# Mutating a nanobody against a Micrococcaceae restriction endonuclease

The target is a restriction endonuclease from Micrococcaceae: MAADLAKVLRRLPDFIHVLQQRRPDWPIGEAIKDERELQVLVEALLRTLFDDVRPEDYTPSRGGANSRVDFVLPEVGVVVETKMTRETMSAKKLGEELLVDAGRYPAHPNCEAVVAYVYDPDKRLQNPRGIERDLTQMTGSGIAFFCVIS

The starting nanobody, numbered sequentially along its chain: QVQLVESGGGSVQAGGSLRLSCAASGNTRSIRALGWFRQAPGKEREGVAALRIVIDVPYYADSVKGRFTVSLDNAKNTVYLQMNSLKPEDTALYYCAADLYIRNRDFLSESEYEYWGQGTQVTVSA

A model of the two together, with the target as the first chain:
């Protein structure tokens, strides 16, 4: 299940490309500019695959507002994080940000996997397959972490 | 609710192979883990192999690692245990188990699983 979601997310740029080429006059055919726009598109996609998609603002908070995730998929015990590369983001910084986020996922009920989707339309990351391999791992808490870059 | 039915047990000579099947029915979409357990006469039931469905990760007891393989056929809602290089000490009643809610993440422990089959006998002759 988590691997299937990763496969779908890896093809997200192809989905965007079709809209841009065939219907450039649609508002949704415009280039994705930031993580906020990316999150909306990913939510729409997830709702075609799952009945229960929970945006982070429904997640219980304990002692602060720093326990947010982008989406929870309770049906399969998966948490989805989205990230968009920027001019100042190196592979090292990306890894650090993703691993900090990974420390929060044990707080979500019955979480088995995290899928971290990184949207890199300008190809700022030089070795995306290597980065995916290095970051995709089983955490010490028994939660699987999948990194997907496209 | 989930129902589990094992099959494929039997008698085989040491060094031989058997494939056990566990057919799941009912609320199978909610299954998070499937496990194989065995109980020899006079012994406690022990975990043999397990498969975490969402992430497709197998677990094996040290005594069977390299000889047994767990796999899943999603289309048939059936889990298999391929048992190779069988030994007399593998003689036991083998059970399939299912978990709809991950609690302790000890997938070779009985306490992780809520639903159980009735078992299938495997006998390995010297």
């Amino acid at each position: 299940m988590a691997a299937d979601l990763a496969k779908v997310l890896r093809r997200l740029p192809d989905f965007i490309h079709v809209l841009q080429q065939r219907r450039p006059d649609w508002p949704i055919g415009e280039a994705i500019k930031d993580e906020r726009e990316l999150q909306v598109l990913v939510e729409a996609l997830l709702r075609t695959l799952f009945d229960d998609v929970r945006p982070e603002d429904y997640t219980p908070s304990r002692g602060g507002a720093n326990s947010r995730v982008d989406f929870v998929l309770p049906e399969v015990g998966v948490v989805v994080e989205t990230k968009m590369t920027r001019e100042t983001m190196s592979a090292k910084k990306l890894g650090e940000e993703l691993l900090v986020d990974a420390g929060r996922y044990p707080a979500h009920p019955n979480c088995e996997a995290v899928v971290a989707y990184v949207y890199d339309p300008d190809k700022r990351l030089q070795n995306p397959r290597g980065i995916e391999r290095d970051l995709t791992q089983m955490t010490g808490s028994g939660i699987a972490f999948f990194c997907v870059i496209s | 609710q989930v129902q589990l039915v094992e099959s494929g047990g039997g008698s085989v000579q040491a060094g031989g192979s058997l494939r056990l099947s566990c057919a799941a029915s009912g609320n199978t979409r909610s299954i998070r883990a499937l496990g194989w357990f065995r109980q020899a006469p006079g012994k406690e039931r022990e975990g043999v192999a397990a498969l975490r469905i969402v992430i497709d990760v197998p677990y094996y007891a040290d005594s069977v690692k390299g000889r047994f393989t767990v796999s899943l056929d999603n289309a048939k809602n059936t889990v298999y245990l391929q048992m190779n290089s069988l030994k007399p000490e593998d003689t036991a009643l083998y059970y399939c188990a299912a978990d709809l809610y991950i609690r302790n993440r000890d997938f070779l422990s009985e306490s992780e699983y809520e639903y159980w089959g009735q078992g299938t006998q495997v006998t390995v002759s010297a």

All structures and outcomes described here are computed predictions, not laboratory measurements.

## Step 1: R105Y+D106N

R105Y+D106N, in CDR3, is predicted to strengthen binding greatly. The tyrosine keeps the arginine's hydrogen bond to the backbone of target C111 and also rests against target G142, whose lack of a side chain may suit a flat ring. Binder residue 106 makes no lasting contact in either form, and binder I102 loses its backbone hydrogen bond to target N110. Either mutation could supply the gain, and both enter the parent sequence.

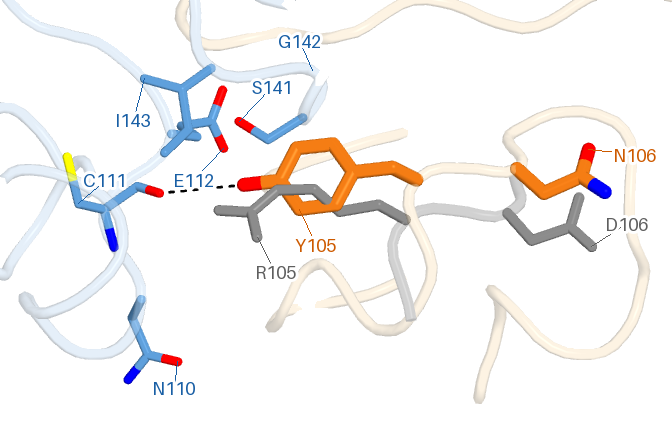
R105Y+D106N near target C111, E112 and G142, with old side chains gray, new ones orange and target residues blue. Only one of the repeated predictions is pictured each time, with dashes for its possible hydrogen bonds; the text follows the consensus of the predictions, so the two can differ.

## Step 2: V57D+I102V+Y105N

With V57D+I102V+Y105N, predicted affinity is much lower, and no reliable complex emerges. In the parent sequence, CDR2 residue V57 grazes target M138, while I102 and Y105 lie against target E112 and G142, respectively. Shrinking both CDR3 side chains plausibly removes useful packing, though the new charge at 57 may also contribute.

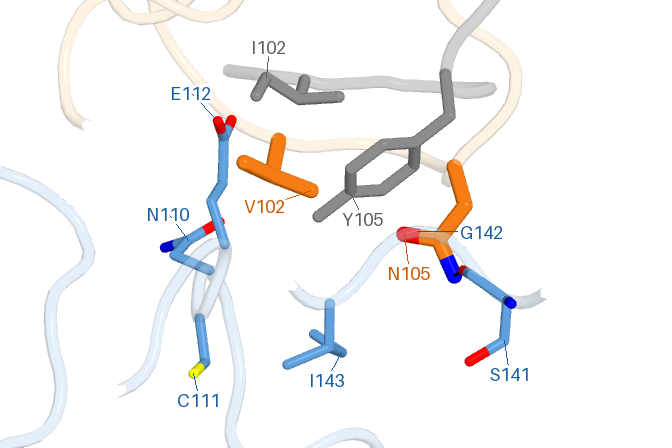
I102V+Y105N beside target residues N110 to E112 and S141 to I143.

## Step 3: R29W+I55P

R29W+I55P is predicted to be severely damaging, leaving the nanobody without a convincing placement. R29, in CDR1, only brushes target D51 and E75, but I55, in CDR2, sits against the hydrophobic target strand residues A144 and F146. Proline may cover that patch poorly and distort the loop, although its effect cannot be separated from the tryptophan's.

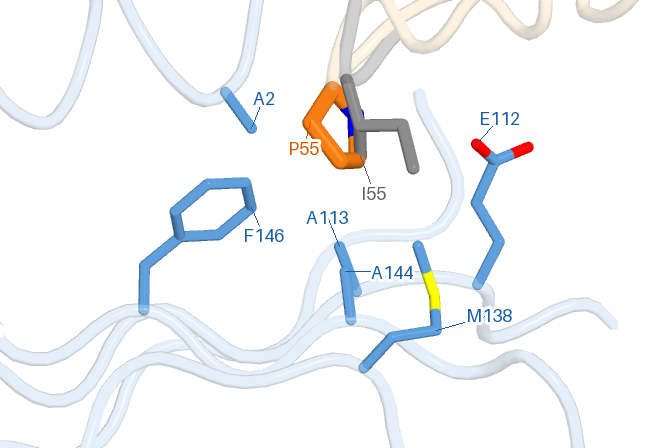
I55P superimposed on the parent's pose, near target A144 and F146.

## Step 4: R29L+I102H

Predicted binding is sharply reduced by R29L+I102H, and the bound arrangement becomes uncertain. Binder R29 is peripheral in the parent sequence, whereas I102 presses against target E112. A flat, polar histidine may fit there less well than a branched aliphatic chain, and losing the arginine's charge near target D51 and E75 could also matter.

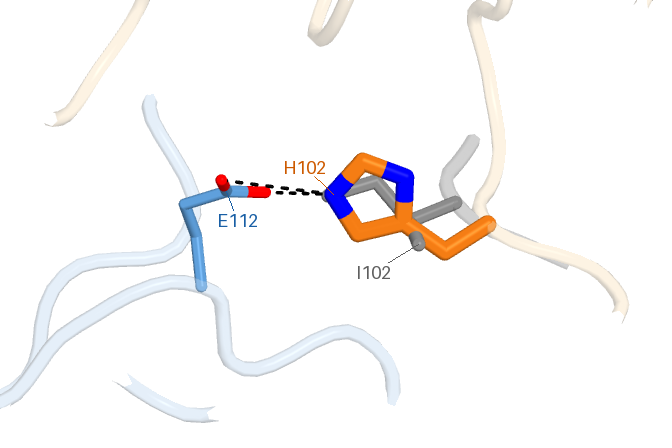
I102H next to target E112.

## Step 5: I53L+I55P

The CDR2 pair I53L+I55P is predicted to weaken binding greatly, with no dependable structure to inspect. I53L is a conservative swap at a residue that just reaches target M1. Since step 3 shares I55P, the likelier cause is the proline, which replaces the isoleucine covering target A144 and F146.

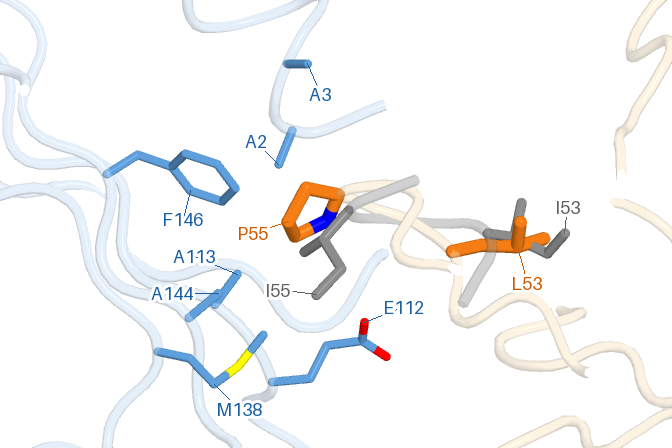
I53L+I55P overlaid on the parent's pose, with target A2, A144 and F146.

## Step 6: R52F+Y101S

R52F+Y101S gives far lower predicted affinity and no trustworthy binding mode. In the parent sequence, CDR2 residue R52 forms a salt bridge with target E112 and hydrogen bonds to the target backbone at E112 and G142. A phenylalanine side chain can do neither. In CDR3, serine also lacks the ring that Y101 lays against target N110, so both mutations may be costly.

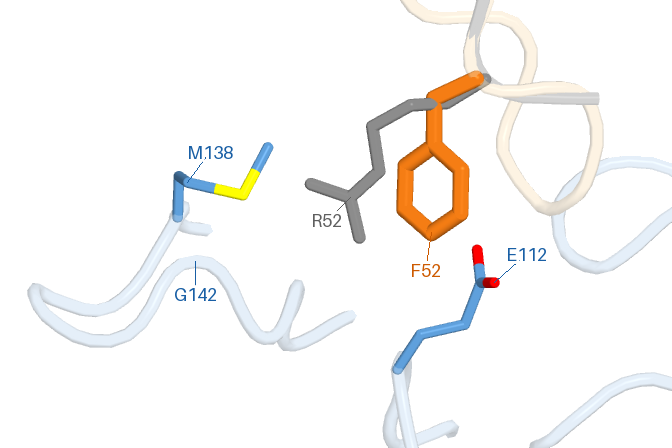
R52F placed on the parent's pose, among target E112, M138 and G142.

## Step 7: I53V+D99N

I53V+D99N is predicted to be advantageous, and both mutations join the parent sequence. Valine skims target M1 just as isoleucine does, and CDR3 residue 99 has no persistent target contact before or after, so their own contacts do not explain the gain. Binder I102 does recover its backbone hydrogen bond to target N110, which suggests an indirect effect on loop shape.

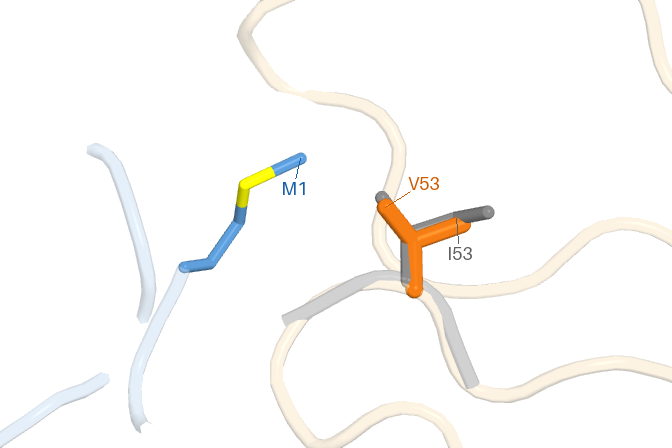
I53V beside target M1.

## Step 8: R103K+N104D+Y105R

Predicted binding is reduced with R103K+N104D+Y105R, so the parent sequence stands. CDR3 positions 103 and 104 make no steady contact either way. The restored R105 hydrogen bonds to the backbones of target C111 and G142, but lacks the tyrosine's packing on that glycine.

Elsewhere, binder R52 loses its hydrogen bond to the backbone of target E112, while binder R29 gains one to the backbone of target L49 and binder R32 settles against target E112. The losses may outweigh the gains, but no single mutation can be blamed.

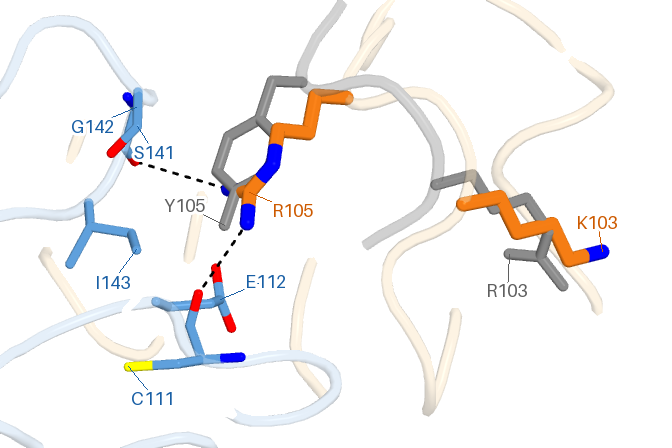
R103K+Y105R near target C111, E112 and G142.

## Step 9: N104D+Y105R+F107Y

N104D+Y105R+F107Y is predicted to strengthen binding, and this variant becomes the parent sequence. Like the tyrosine, R105 now bonds to the backbone of target C111 and packs against target G142. It adds hydrogen bonds to the target backbone at S141 and G142, plus a salt bridge with target E112. Binder Y107 hydrogen bonds to that same glutamate, where phenylalanine makes no lasting contact.

Target N110 gains a backbone hydrogen bond from binder L100 and packing from binder I102. Meanwhile, binder R32 trades its salt bridge with target E112 for packing, binder R52 loses its bond to that residue's backbone, and binder V54 leaves target V76.

Step 8 shares two of these mutations, so the difference lies in adding F107Y, keeping R103, or both. One reading is that the new hydroxyl helps organize a polar network in which arginine fits well.

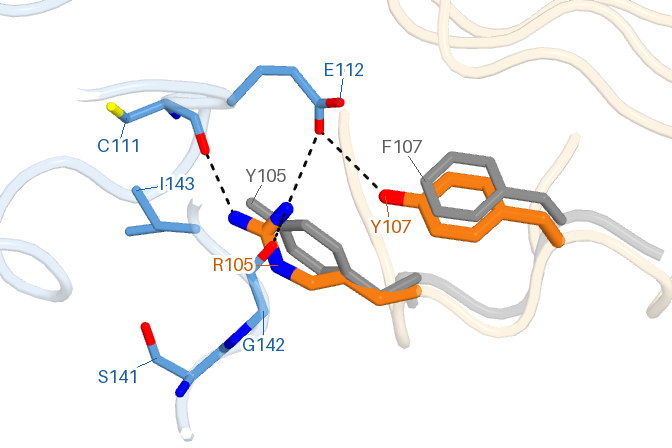
Y105R+F107Y with target C111, E112, S141 and G142.

## Step 10: R32Y+L100F+Y101T

Predicted affinity is far lower for R32Y+L100F+Y101T, which cannot be placed with confidence. In the parent sequence, CDR1 residue R32 hydrogen bonds to the backbones of target P74 and N110 while lying along target V76 and E112. A rigid tyrosine with one hydroxyl is unlikely to bridge those two loops. The CDR3 mutations may also disturb the backbone bond from L100 to target N110, a residue that binder Y101 meets only lightly.

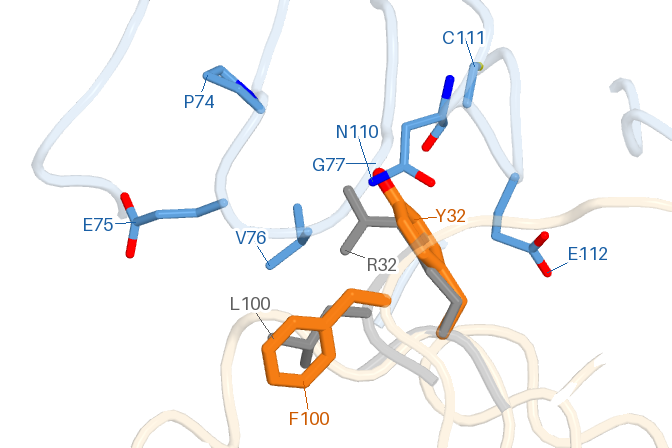
R32Y+L100F superimposed on the parent's pose, near target P74, V76 and N110.

## Step 11: V53I+V57T+I102P

V53I+V57T+I102P is predicted to be highly damaging. The CDR2 mutations leave their own contacts unchanged. P102 still touches target N110, but proline has no amide hydrogen, and the backbone hydrogen bond to that residue disappears along with the packing on target E112.

Binder L100 also loses its bond to target N110, and binder R105 loses its salt bridge and its bond to target S141. This pattern suggests that proline shifts a whole stretch of CDR3.

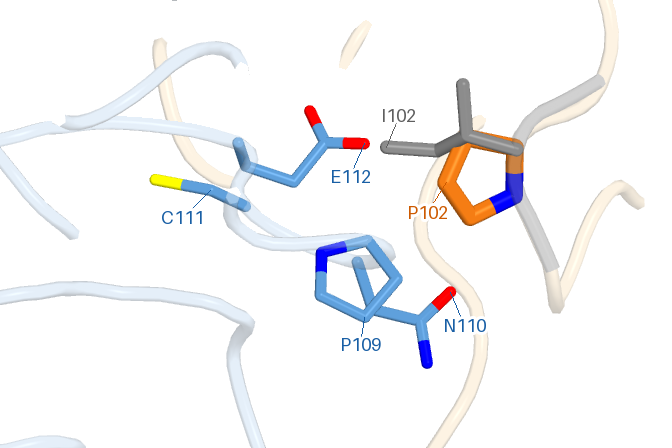
I102P beside target residues P109 to E112.

## Step 12: R32Y+I102M

R32Y+I102M greatly reduces predicted binding and yields no credible complex. As in step 10, tyrosine replaces the arginine linking target P74 and N110. Methionine could keep a backbone hydrogen bond, but its flexible, unbranched chain may fit target N110 and E112 less snugly than isoleucine.

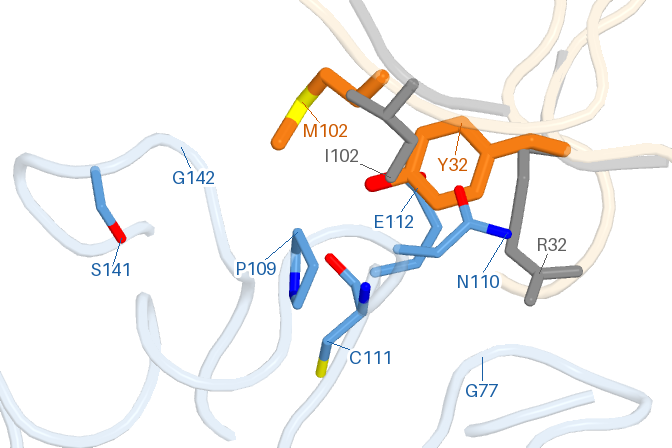
R32Y+I102M overlaid on the parent's pose, with target N110, C111 and E112.

## Step 13: S30G+R105T

S30G+R105T is predicted to weaken binding substantially. CDR1 residue 30 remains at the fringe of target E75. The short T105 keeps none of the arginine's contacts with target C111, E112, S141 and G142, and the hydrogen bonds from binder L100 and Y107 vanish too. Lost reach and charge at 105 are the most plausible explanation.

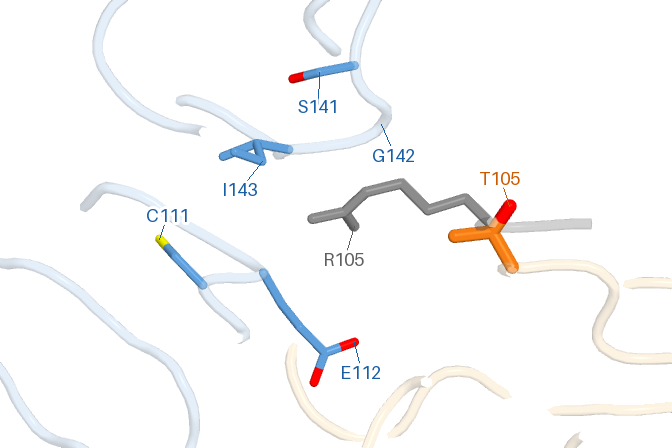
R105T near target C111, E112, S141 and G142.

## Step 14: R29Q+I102L+Y107K

For R29Q+I102L+Y107K, predicted affinity is much lower and the binding geometry is unresolved. In the current parent sequence, R29 forms a salt bridge with target E75, which neutral glutamine cannot retain. Leucine alters the branching presented to target N110 and E112, and lysine replaces the tyrosine that hydrogen bonds to that glutamate. Any of these could contribute, despite lysine's complementary charge.

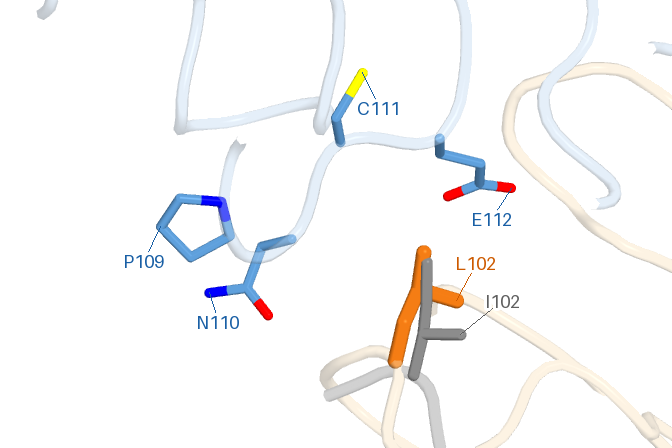
I102L alongside target residues P109 to E112.

## Step 15: V53A+V54P

The CDR2 mutations V53A+V54P are predicted to be very damaging, and no well-defined complex results. Binder V54 pairs backbone to backbone with target M1 and A2 and leans on target E112. Proline cannot donate a backbone hydrogen bond and probably disrupts this pairing, while alanine at 53 may offer the loop less support.

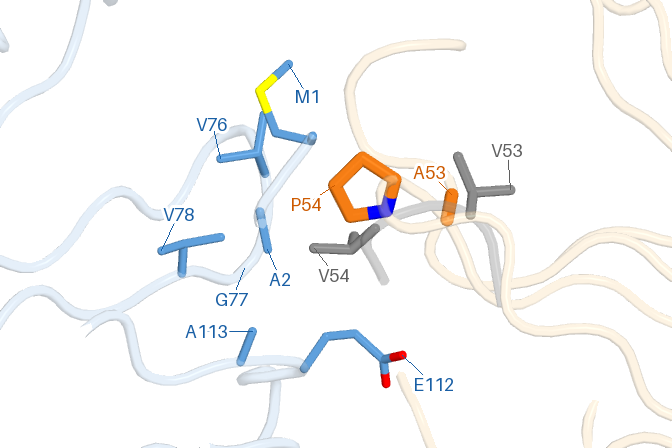
V53A+V54P placed on the parent's pose, near target M1, A2 and E112.

## The resulting design and the target's preferences

The design with the best predicted binding comes from step 9 and is modelled as far better than the start, with a confident interface. It carries I53V+D99N+N104D+D106N+F107Y, and position 105 is arginine again.

Its sequence is: QVQLVESGGGSVQAGGSLRLSCAASGNTRSIRALGWFRQAPGKEREGVAALRVVIDVPYYADSVKGRFTVSLDNAKNTVYLQMNSLKPEDTALYYCAANLYIRDRNYLSESEYEYWGQGTQVTVSA

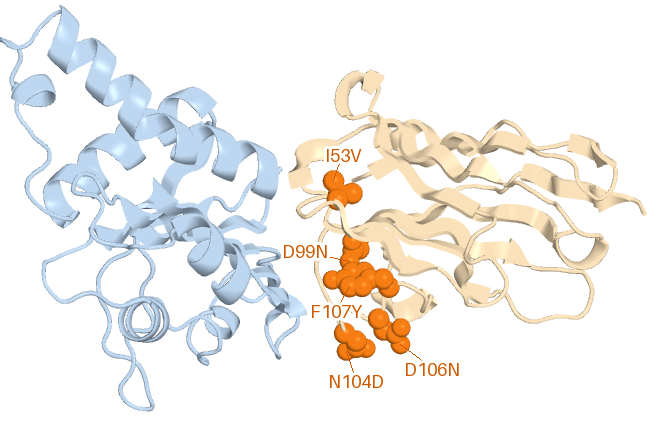
The whole final complex, with the target pale blue, the binder pale orange and side chains that differ from the start as orange spheres.

The predictions favor surrounding target E112 and nearby exposed backbone with positive charges and hydrogen bond donors: arginines at binder positions 32, 52 and 105, and tyrosine at 107. Position 105 depends on context, since tyrosine is preferred in the comparisons that retain F107. At the edge, binder R29 pairs with target E75.

They also favor branched aliphatic residues in the binder, with V54 at the target's N terminus, I55 on target A144 and F146, and I102 against target N110 and E112. The backbones of binder residues 54, 100 and 102 should remain available for hydrogen bonding.

They disfavor proline at binder positions 54, 55 or 102, the other replacements tried for I102, aromatic substitutes for R32 or R52, and short polar residues at 105. Because every step combines mutations, these preferences for individual positions remain inferences.